# Substitutions in a minibinder for an ArsR-type protein

The target is a bacterial HTH arsR-type domain-containing protein.

Target sequence: MQDLKTVIKILKAISDEGRLRIISLLISKKDLCVCEIRDLIGLSQSTISSHLKKLENSGLVNFNKDGKWINYNLDPNLDPGTKKLLKNIISIIKDDPRIRDDLARLVNVNREDICNRQ

Starting binder sequence: DDDFFDDDDDGGEDDIINRAAAIAFLLFMALSKARKRARRSKDRRERERIEEIIEEAEEYAARILLEAMDRAQ

A model of the two together, with the target as the first chain:
Amino acid sequence: MQDLKTVIKILKAISDEGRLRIISLLISKKDLCVCEIRDLIGLSQSTISSHLKKLENSGLVNFNKDGKWINYNLDPNLDPGTKKLLKNIISIIKDDPRIRDDLARLVNVNREDICNRQ
Amino acid sequence: DDDFFDDDDDGGEDDIINRAAAIAFLLFMALSKARKRARRSKDRRERERIEEIIEEAEEYAARILLEAMDRAQ
Repeated sequence: MQDLKTVIKILKAISDEGRLRIISLLISKKDLCVCEIRDLIGLSQSTISSHLKKLENSGLVNFNKDGKWINYNLDPNLDPGTKKLLKNIISIIKDDPRIRDDLARLVNVNREDICNRQ
Repeated sequence: DDDFFDDDDDGGEDDIINRAAAIAFLLFMALSKARKRARRSKDRRERERIEEIIEEAEEYAARILLEAMDRAQ
């Protein structure tokens, strides 16, 4: 971490249960779209989109267009201090039953089945 | 690609940083809940006062974490 404003911004961005669940999914799997994240977490699409916007504004998450899909990822070029902070926080929550359940269900997500029904 | 956190492990020196990060994170989680509750109040002066207290607490928690990271260097 290089300065106080950056630390506060990152901590505020991840200090929400929904955003923590999203971060945990993106650590585990690349290229998730909003509807996949919505299906896994069970919040409304507007809530998921708001969370992703906040994570993007903090610099933790980015997206790319891939045809008709918008794919969200953790920014692979995060500075080392930020990566270390995330590592420490994820280790705190890795045994949370909700996080473990989300990750277990991630294995079974089929983008075409889930996102085309919407 | 295999592991987002594939940097070398620092070992025991990072225990202080890990503890500071945990404290700051848990405090920010509690402050986030307090902020959400305060925003429901119809009393504008109450909302503004609580927001000031929360921002001050966020600054203190982030300072503690930064000092721990600086000392580990």

All structures and binding effects here, however plausible, are computed and have not been measured.

## The binder's loop and flanks

Step 1. What does D1Y + M29L do to the starting binder?

Prediction: The pair is tolerated, with no clear gain, and is not kept. In the N-terminal loop, Tyr1 reaches the target's Ile27, whereas Asp1 has no lasting partner. On helix 1, Leu29 simply takes over methionine's contact with the target's Ser15.

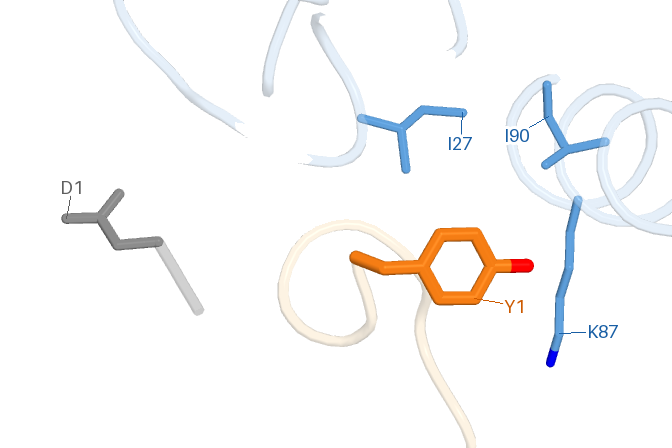
D1Y near the target's Ile27, Lys87 and Ile90, with the old binder overlaid on the new pose, the old side chain gray, the new one orange and target residues blue. Each close-up shows one of several predicted models, with close polar atoms joined by dashes; the discussion ignores those that don't recur across predictions.

Step 2. How does D14K + R63I, one substitution in each helix, fare?

Prediction: Computed binding goes down. Ile63 sits against the target's Leu4, which arginine only grazes, but Lys14 forfeits the salt bridge to the target's Lys84, and the binder's loop loses contacts. Putting a positive charge in place of a lysine's acidic partner is a plausible cause.

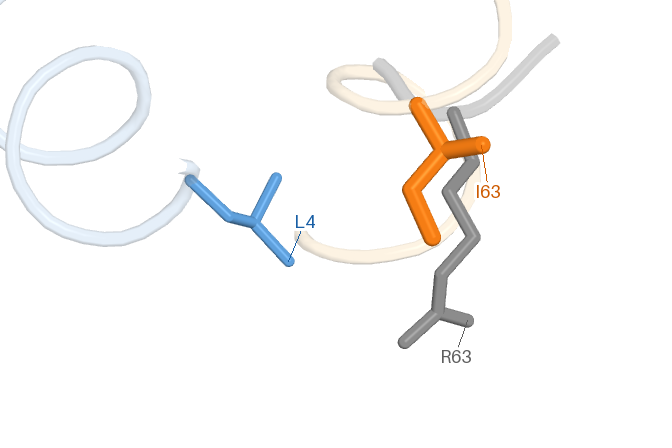
R63I beside the target's Leu4, with the old binder overlaid on the new pose.

## The central faces of the helices

Step 3. What follows from F25M + L66A?

Prediction: This is a far poorer predicted binder. On helix 1, Met25 keeps phenylalanine's contacts with the target's Ile89 and Ile93 but loses Leu20. On helix 2, Leu66 covers the target's Asp3, Leu4 and Val7, while the short Ala66 hardly reaches the surface. Lost hydrophobic packing at either site could be responsible.

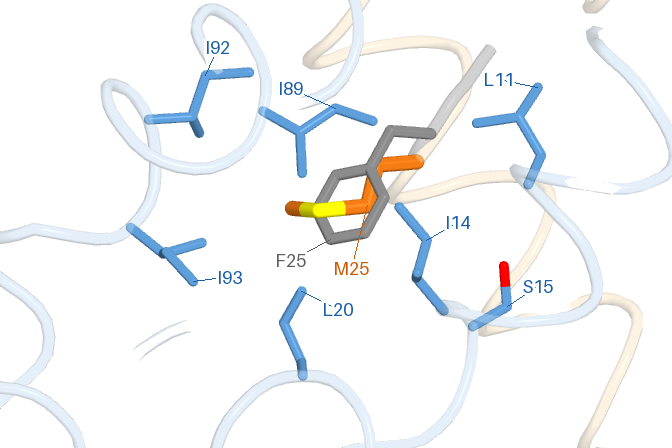
F25M among the target's Leu20, Ile89 and Ile93.

Step 4. What happens with F4I + F28H?

Prediction: The design is much less likely to bind, by the model, which finds no reliable placement for it. The loop's Phe4 normally rests on the target's Leu74 and Lys83, and helix 1's Phe28 on Ile8, Leu11 and Lys12. Isoleucine is smaller and histidine more polar, so both patches may suffer.

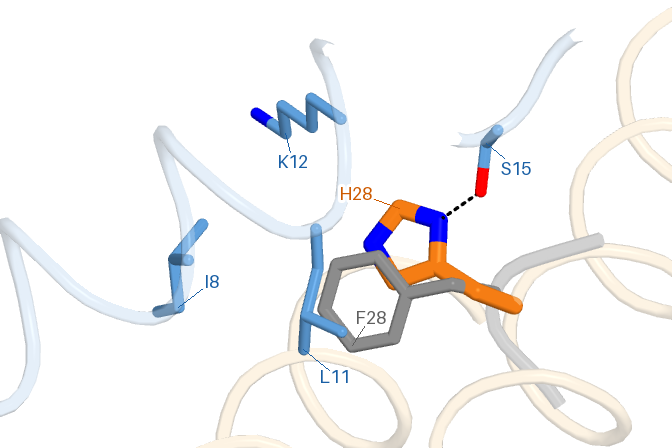
F28H near the target's Ile8, Leu11 and Lys12.

Step 5. How does the binder respond to A21N + A62W?

Prediction: Computed binding drops sharply, and the pose becomes uncertain. Helix 1's Ala21 just brushes the target's Leu85 and Asn88, while helix 2's Ala62 fits against Val7 and Ile8. There may be too little room for the larger side chains, especially tryptophan.

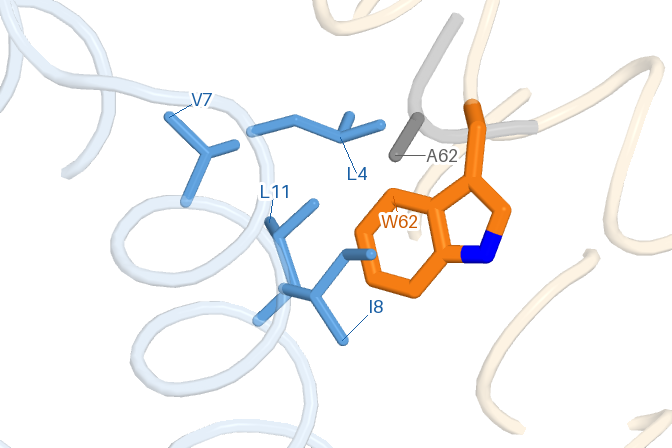
A62W by the target's Val7 and Ile8.

Step 6. What is the effect of F25H + R35T on helix 1?

Prediction: The pair is severely damaging, leaving no dependable model of the complex. Removing Arg35 should ease repulsion from the target's Lys12. Suspicion therefore falls on polar His25, which replaces a phenylalanine lying against the target's hydrophobic Leu20, Ile89 and Ile93.

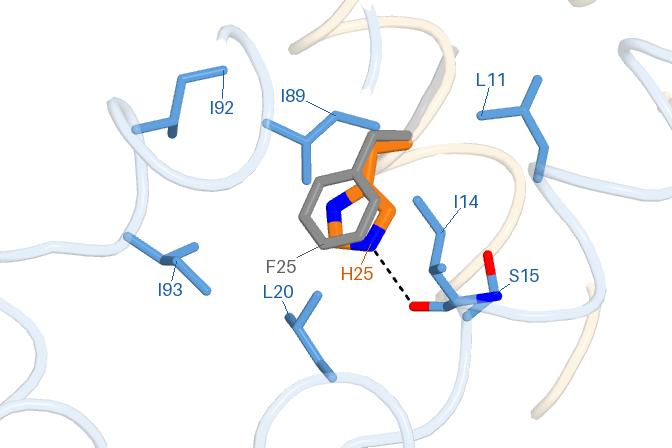
F25H with the target's Leu20, Ile89 and Ile93.

Step 7. And F25L + K36S, on the same helix?

Prediction: Computed binding is about unchanged, so the starting design remains the best design so far. Leu25 retains only Leu20 of phenylalanine's target partners, and Ser36 gives up the salt bridge to the target's Asp16. The binder's Ala24 and Leu65 now meet the target's Leu11, which may compensate.

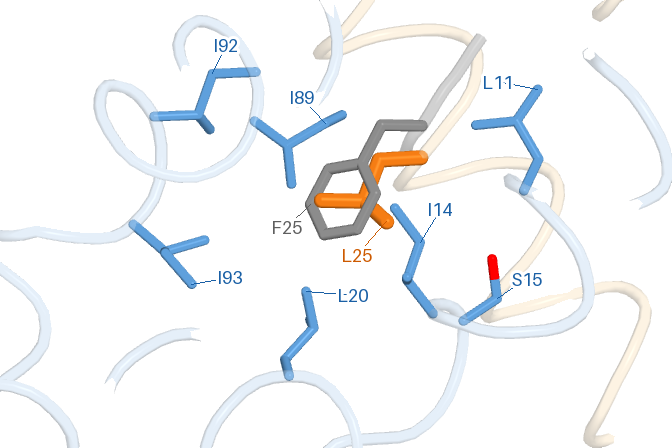
F25L near the target's Ile14, Leu20 and Ile89.

Step 8. What does F28M + K36E bring?

Prediction: The result is a much poorer predicted binder, with no settled position on the target. Met28 removes the ring from the target's Ile8, Leu11 and Lys12. Glu36 puts an acid where lysine pairs with the target's Asp16, so repulsion may add to poorer packing.

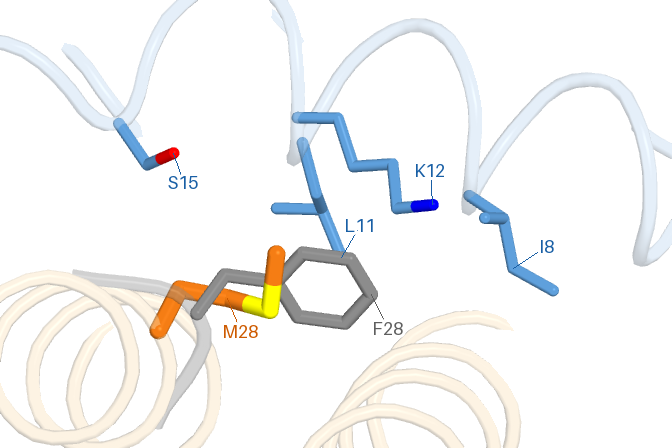
F28M beside the target's Ile8, Leu11 and Lys12.

Step 9. Where does N18H + F28Y lead?

Prediction: Computed binding falls steeply, and the model cannot dock the binder convincingly. His18 replaces an asparagine that hydrogen-bonds to the target's Asn88. Tyr28 keeps the ring but adds a hydroxyl, which may be hard to accommodate near the target's Ile8 and Leu11.

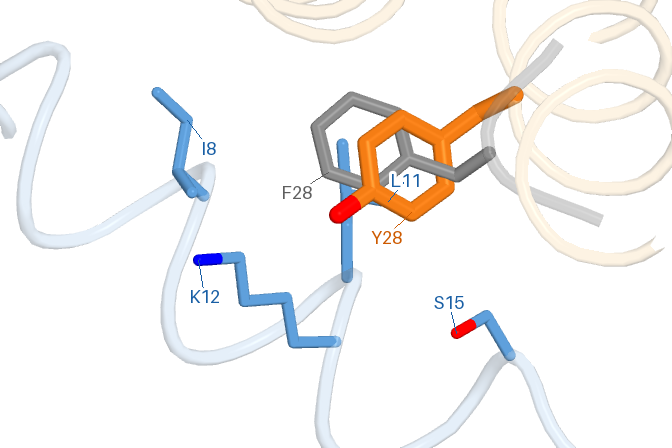
F28Y facing the target's Ile8, Leu11 and Lys12.

Step 10. What comes of F25W + F28L?

Prediction: Binding becomes far less likely, by the model. Trp25 preserves the contacts with the target's Leu20, Ile89 and Ile93, but Leu28 holds only Leu11, letting go of Ile8 and Lys12. Helix 2 also loses contacts. Reduced coverage at position 28 could explain this, as could tryptophan's bulk.

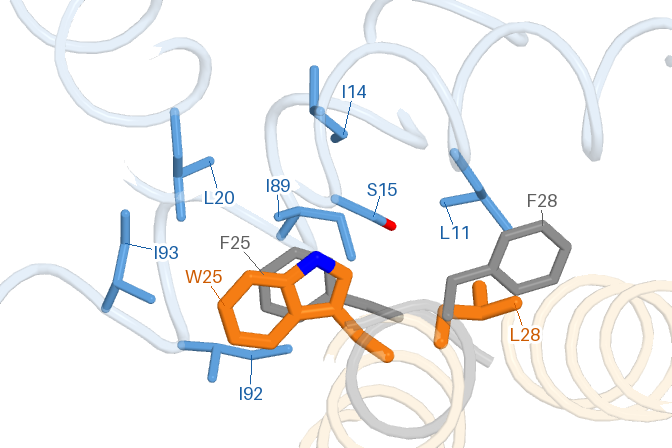
F25W + F28L with the target's Leu11, Leu20, Ile89 and Ile93.

Step 11. How does N18Y + E58Y compare with the best design so far?

Prediction: It is strongly damaging to computed binding. On helix 2, Tyr58 extends glutamate's contact with the target's Lys12 to Leu11 and Ser15. However, Tyr18 loses the hydrogen bond to the target's Asn88, and the binder's Asp14, Ala22 and Phe28 lose interactions with the target's Lys84, Ile92 and Ile8, respectively. Local gains apparently cannot offset a disturbed helix 1.

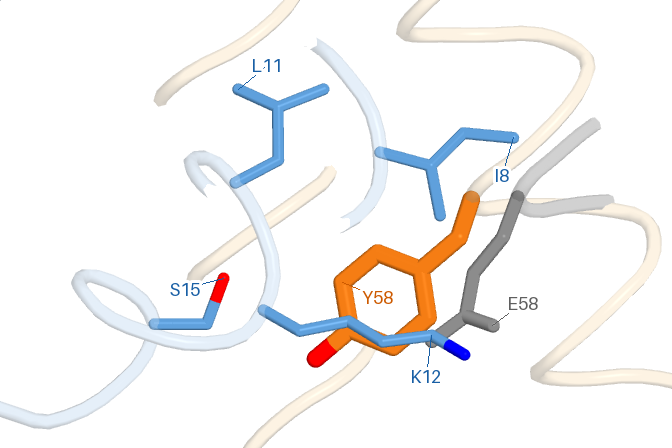
E58Y near the target's Leu11, Lys12 and Ser15.

Step 12. What about F5T + F28V?

Prediction: Computed binding goes far down, and no trustworthy pose emerges. The loop's Phe5 lies against the target's Ile27, Leu86 and Lys87. Threonine there and valine at position 28 are both short and branched, and probably cannot span the surfaces the rings cover.

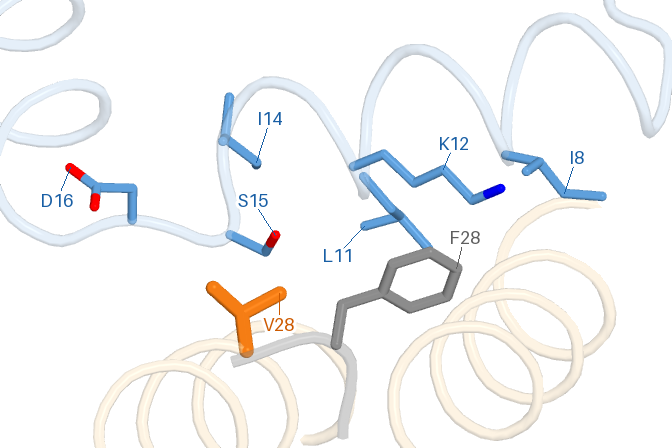
F28V by the target's Ile8, Leu11 and Lys12.

## Helix 1 and its surroundings

Step 13. What does N18R + F25L do?

Prediction: The pair is advantageous and gives the new best design so far. Arg18 trades the hydrogen bond to the target's Asn88 for contact with Ile92, plausibly through its long aliphatic stem. As in step 7, Leu25 keeps the target's Leu20 and the binder's Ala24 reaches Leu11, though the loop loses contacts. Since F25L + K36S is neutral, the gain may come from Arg18, from retaining Lys36, or from both.

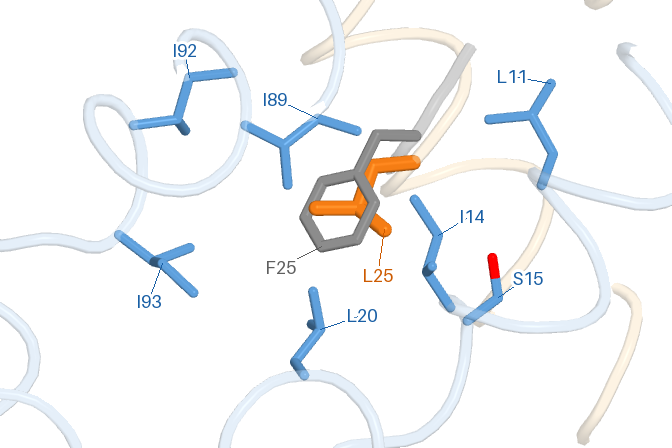
F25L amid the target's Leu11, Ile14 and Leu20.

Step 14. How does this design respond to M29T + A62F?

Prediction: It becomes a far poorer predicted binder that the model cannot place reliably. In the best design so far, Met29 stretches across the target's Ser15, Asp16 and Leu20, probably beyond threonine's reach. Phe62, like tryptophan in step 5, may crowd the target's Val7 and Ile8.

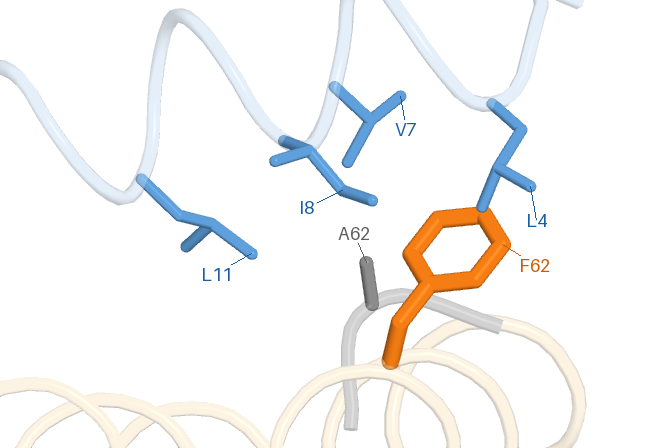
A62F next to the target's Val7 and Ile8.

Step 15. What results from R18S + M29Y?

Prediction: The design is less likely to bind, by the model. Ser18 keeps contact with the target's Ile92 and hydrogen-bonds to Asn88, but Tyr29 only skims Ser15 and Glu17. The binder's Leu25 also shifts from the target's Leu20 to Ile14. The loss of methionine's close fit is a possible cause.

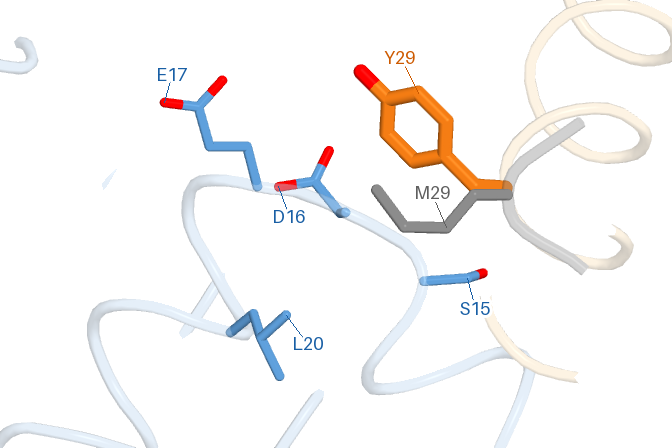
M29Y near the target's Ser15, Asp16, Glu17 and Leu20.

Step 16. And F4W + M29F?

Prediction: Computed binding goes up, and both substitutions are carried forward. Phe4 has had no stable partner since step 13, whereas Trp4 spreads over the target's Ile27, Leu74, Lys83, Leu86 and Lys87. The neighboring Phe5 joins it against the target's Ile27 and Ser28. Phe29 keeps methionine's target contacts and adds Glu17. Broader ring surfaces may help at either site.

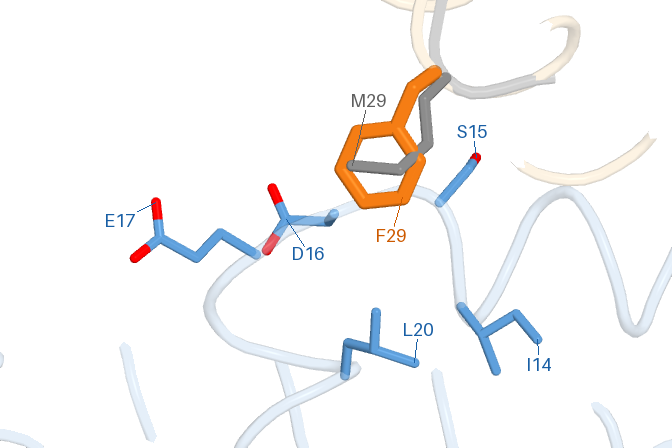
M29F against the target's Ser15, Asp16, Glu17 and Leu20.

Step 17. What is the effect of G12P + I17L, early in helix 1?

Prediction: This is a better predicted binder and becomes the best design so far. Leu17 keeps isoleucine's contact with the target's Asn88 and adds Lys84, while the binder's Leu65 and Met69 reach the target's Val7. Neither Gly12 nor Pro12 steadily touches the target, so any benefit from proline is presumably indirect, perhaps a stiffer start to the helix.

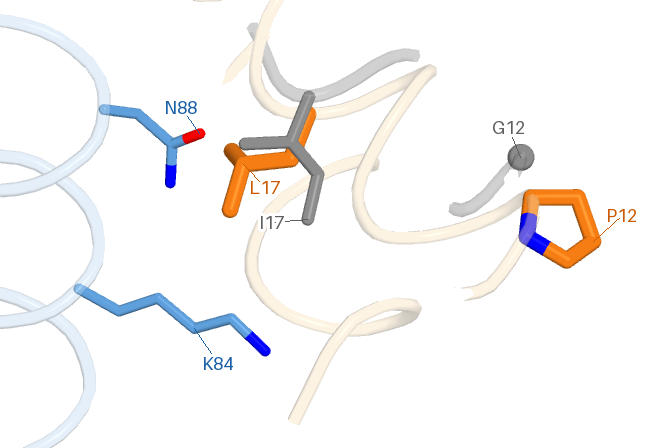
G12P + I17L with the target's Lys84 and Asn88.

## Helix 2 and the neighboring face of helix 1

Step 18. What happens with E58D + Q73H?

Prediction: The pair is heavily damaging, and the binder's placement becomes doubtful. Glu58 only lightly touches the target's Ile8 and Lys12, and the terminal Gln73 only grazes Met1. Such slight contacts do not explain the result.

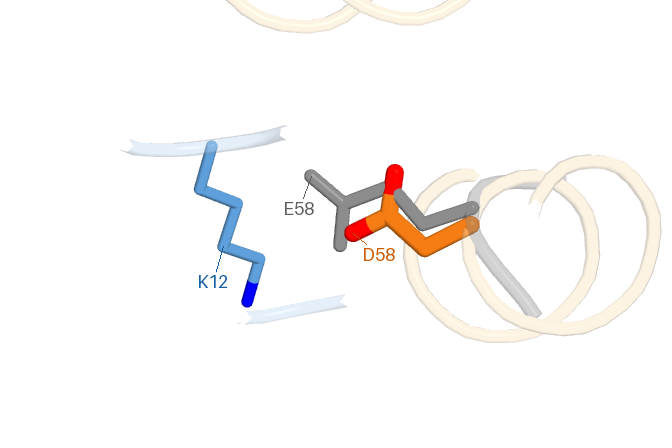
E58D beside the target's Lys12.

Step 19. How does F28M + F29Y fare?

Prediction: Computed binding goes down markedly, and the pair is dropped. Met28 retains the target's Leu11 and Lys12 and adds Ser15, but Tyr29 loses phenylalanine's entire patch of Ser15, Asp16, Glu17 and Leu20. Together with step 15, this suggests that the hydroxyl fits poorly, although losing Phe28 may also matter.

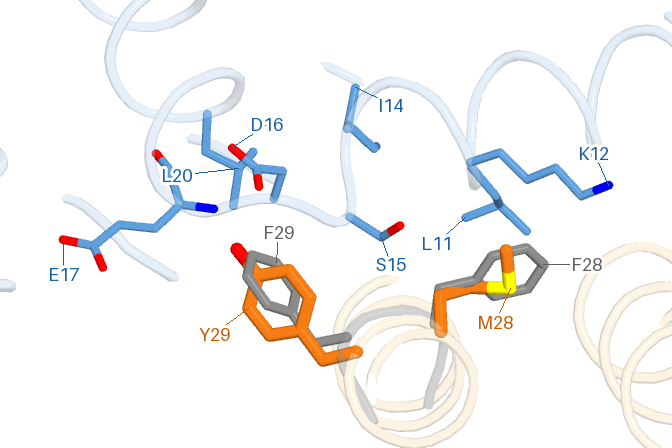
F28M + F29Y near the target's Leu11, Lys12, Ser15 and Leu20.

## What this target wants from a binder

The best design overall comes from step 17 and carries F4W + G12P + I17L + N18R + F25L + M29F. It is a far better predicted binder than the start, and the model is confident of its interface.

Final binder sequence: DDDWFDDDDDGPEDDILRRAAAIALLLFFALSKARKRARRSKDRRERERIEEIIEEAEEYAARILLEAMDRAQ

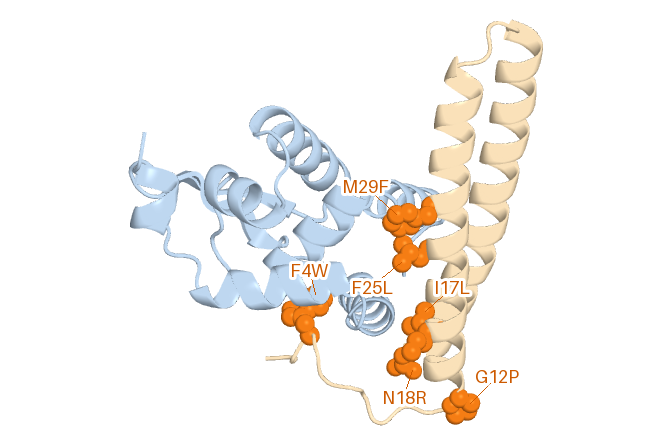
The whole final complex, with the target pale blue, the binder pale orange and side chains that differ from the start as orange spheres.

Because every step pairs substitutions, preferences at single positions are inferences. In the binder's loop, the predictions favor aromatic Trp4 and Phe5 around the target's Ile27. Early in helix 1, they favor acidic Asp14 and aliphatic Leu17 at the target's Lys84, with Arg18 lying along Ile92 and, in the final model, hydrogen-bonding to Asn88.

Further along, they favor leucine or phenylalanine at binder position 25, Phe28 against the target's Leu11 and Lys12, and Phe29 across Ser15 to Leu20. On helix 2, they favor a small Ala62, with hydrophobic Leu65, Leu66 and Met69 around the target's Val7.

The predictions argue against replacing the binder's Phe28, since every design that does so is a far poorer predicted binder. They also disfavor large rings at binder position 62, tyrosine at 29, histidine at 25, alanine at 66, and like charges opposite the target's Lys84 or Asp16.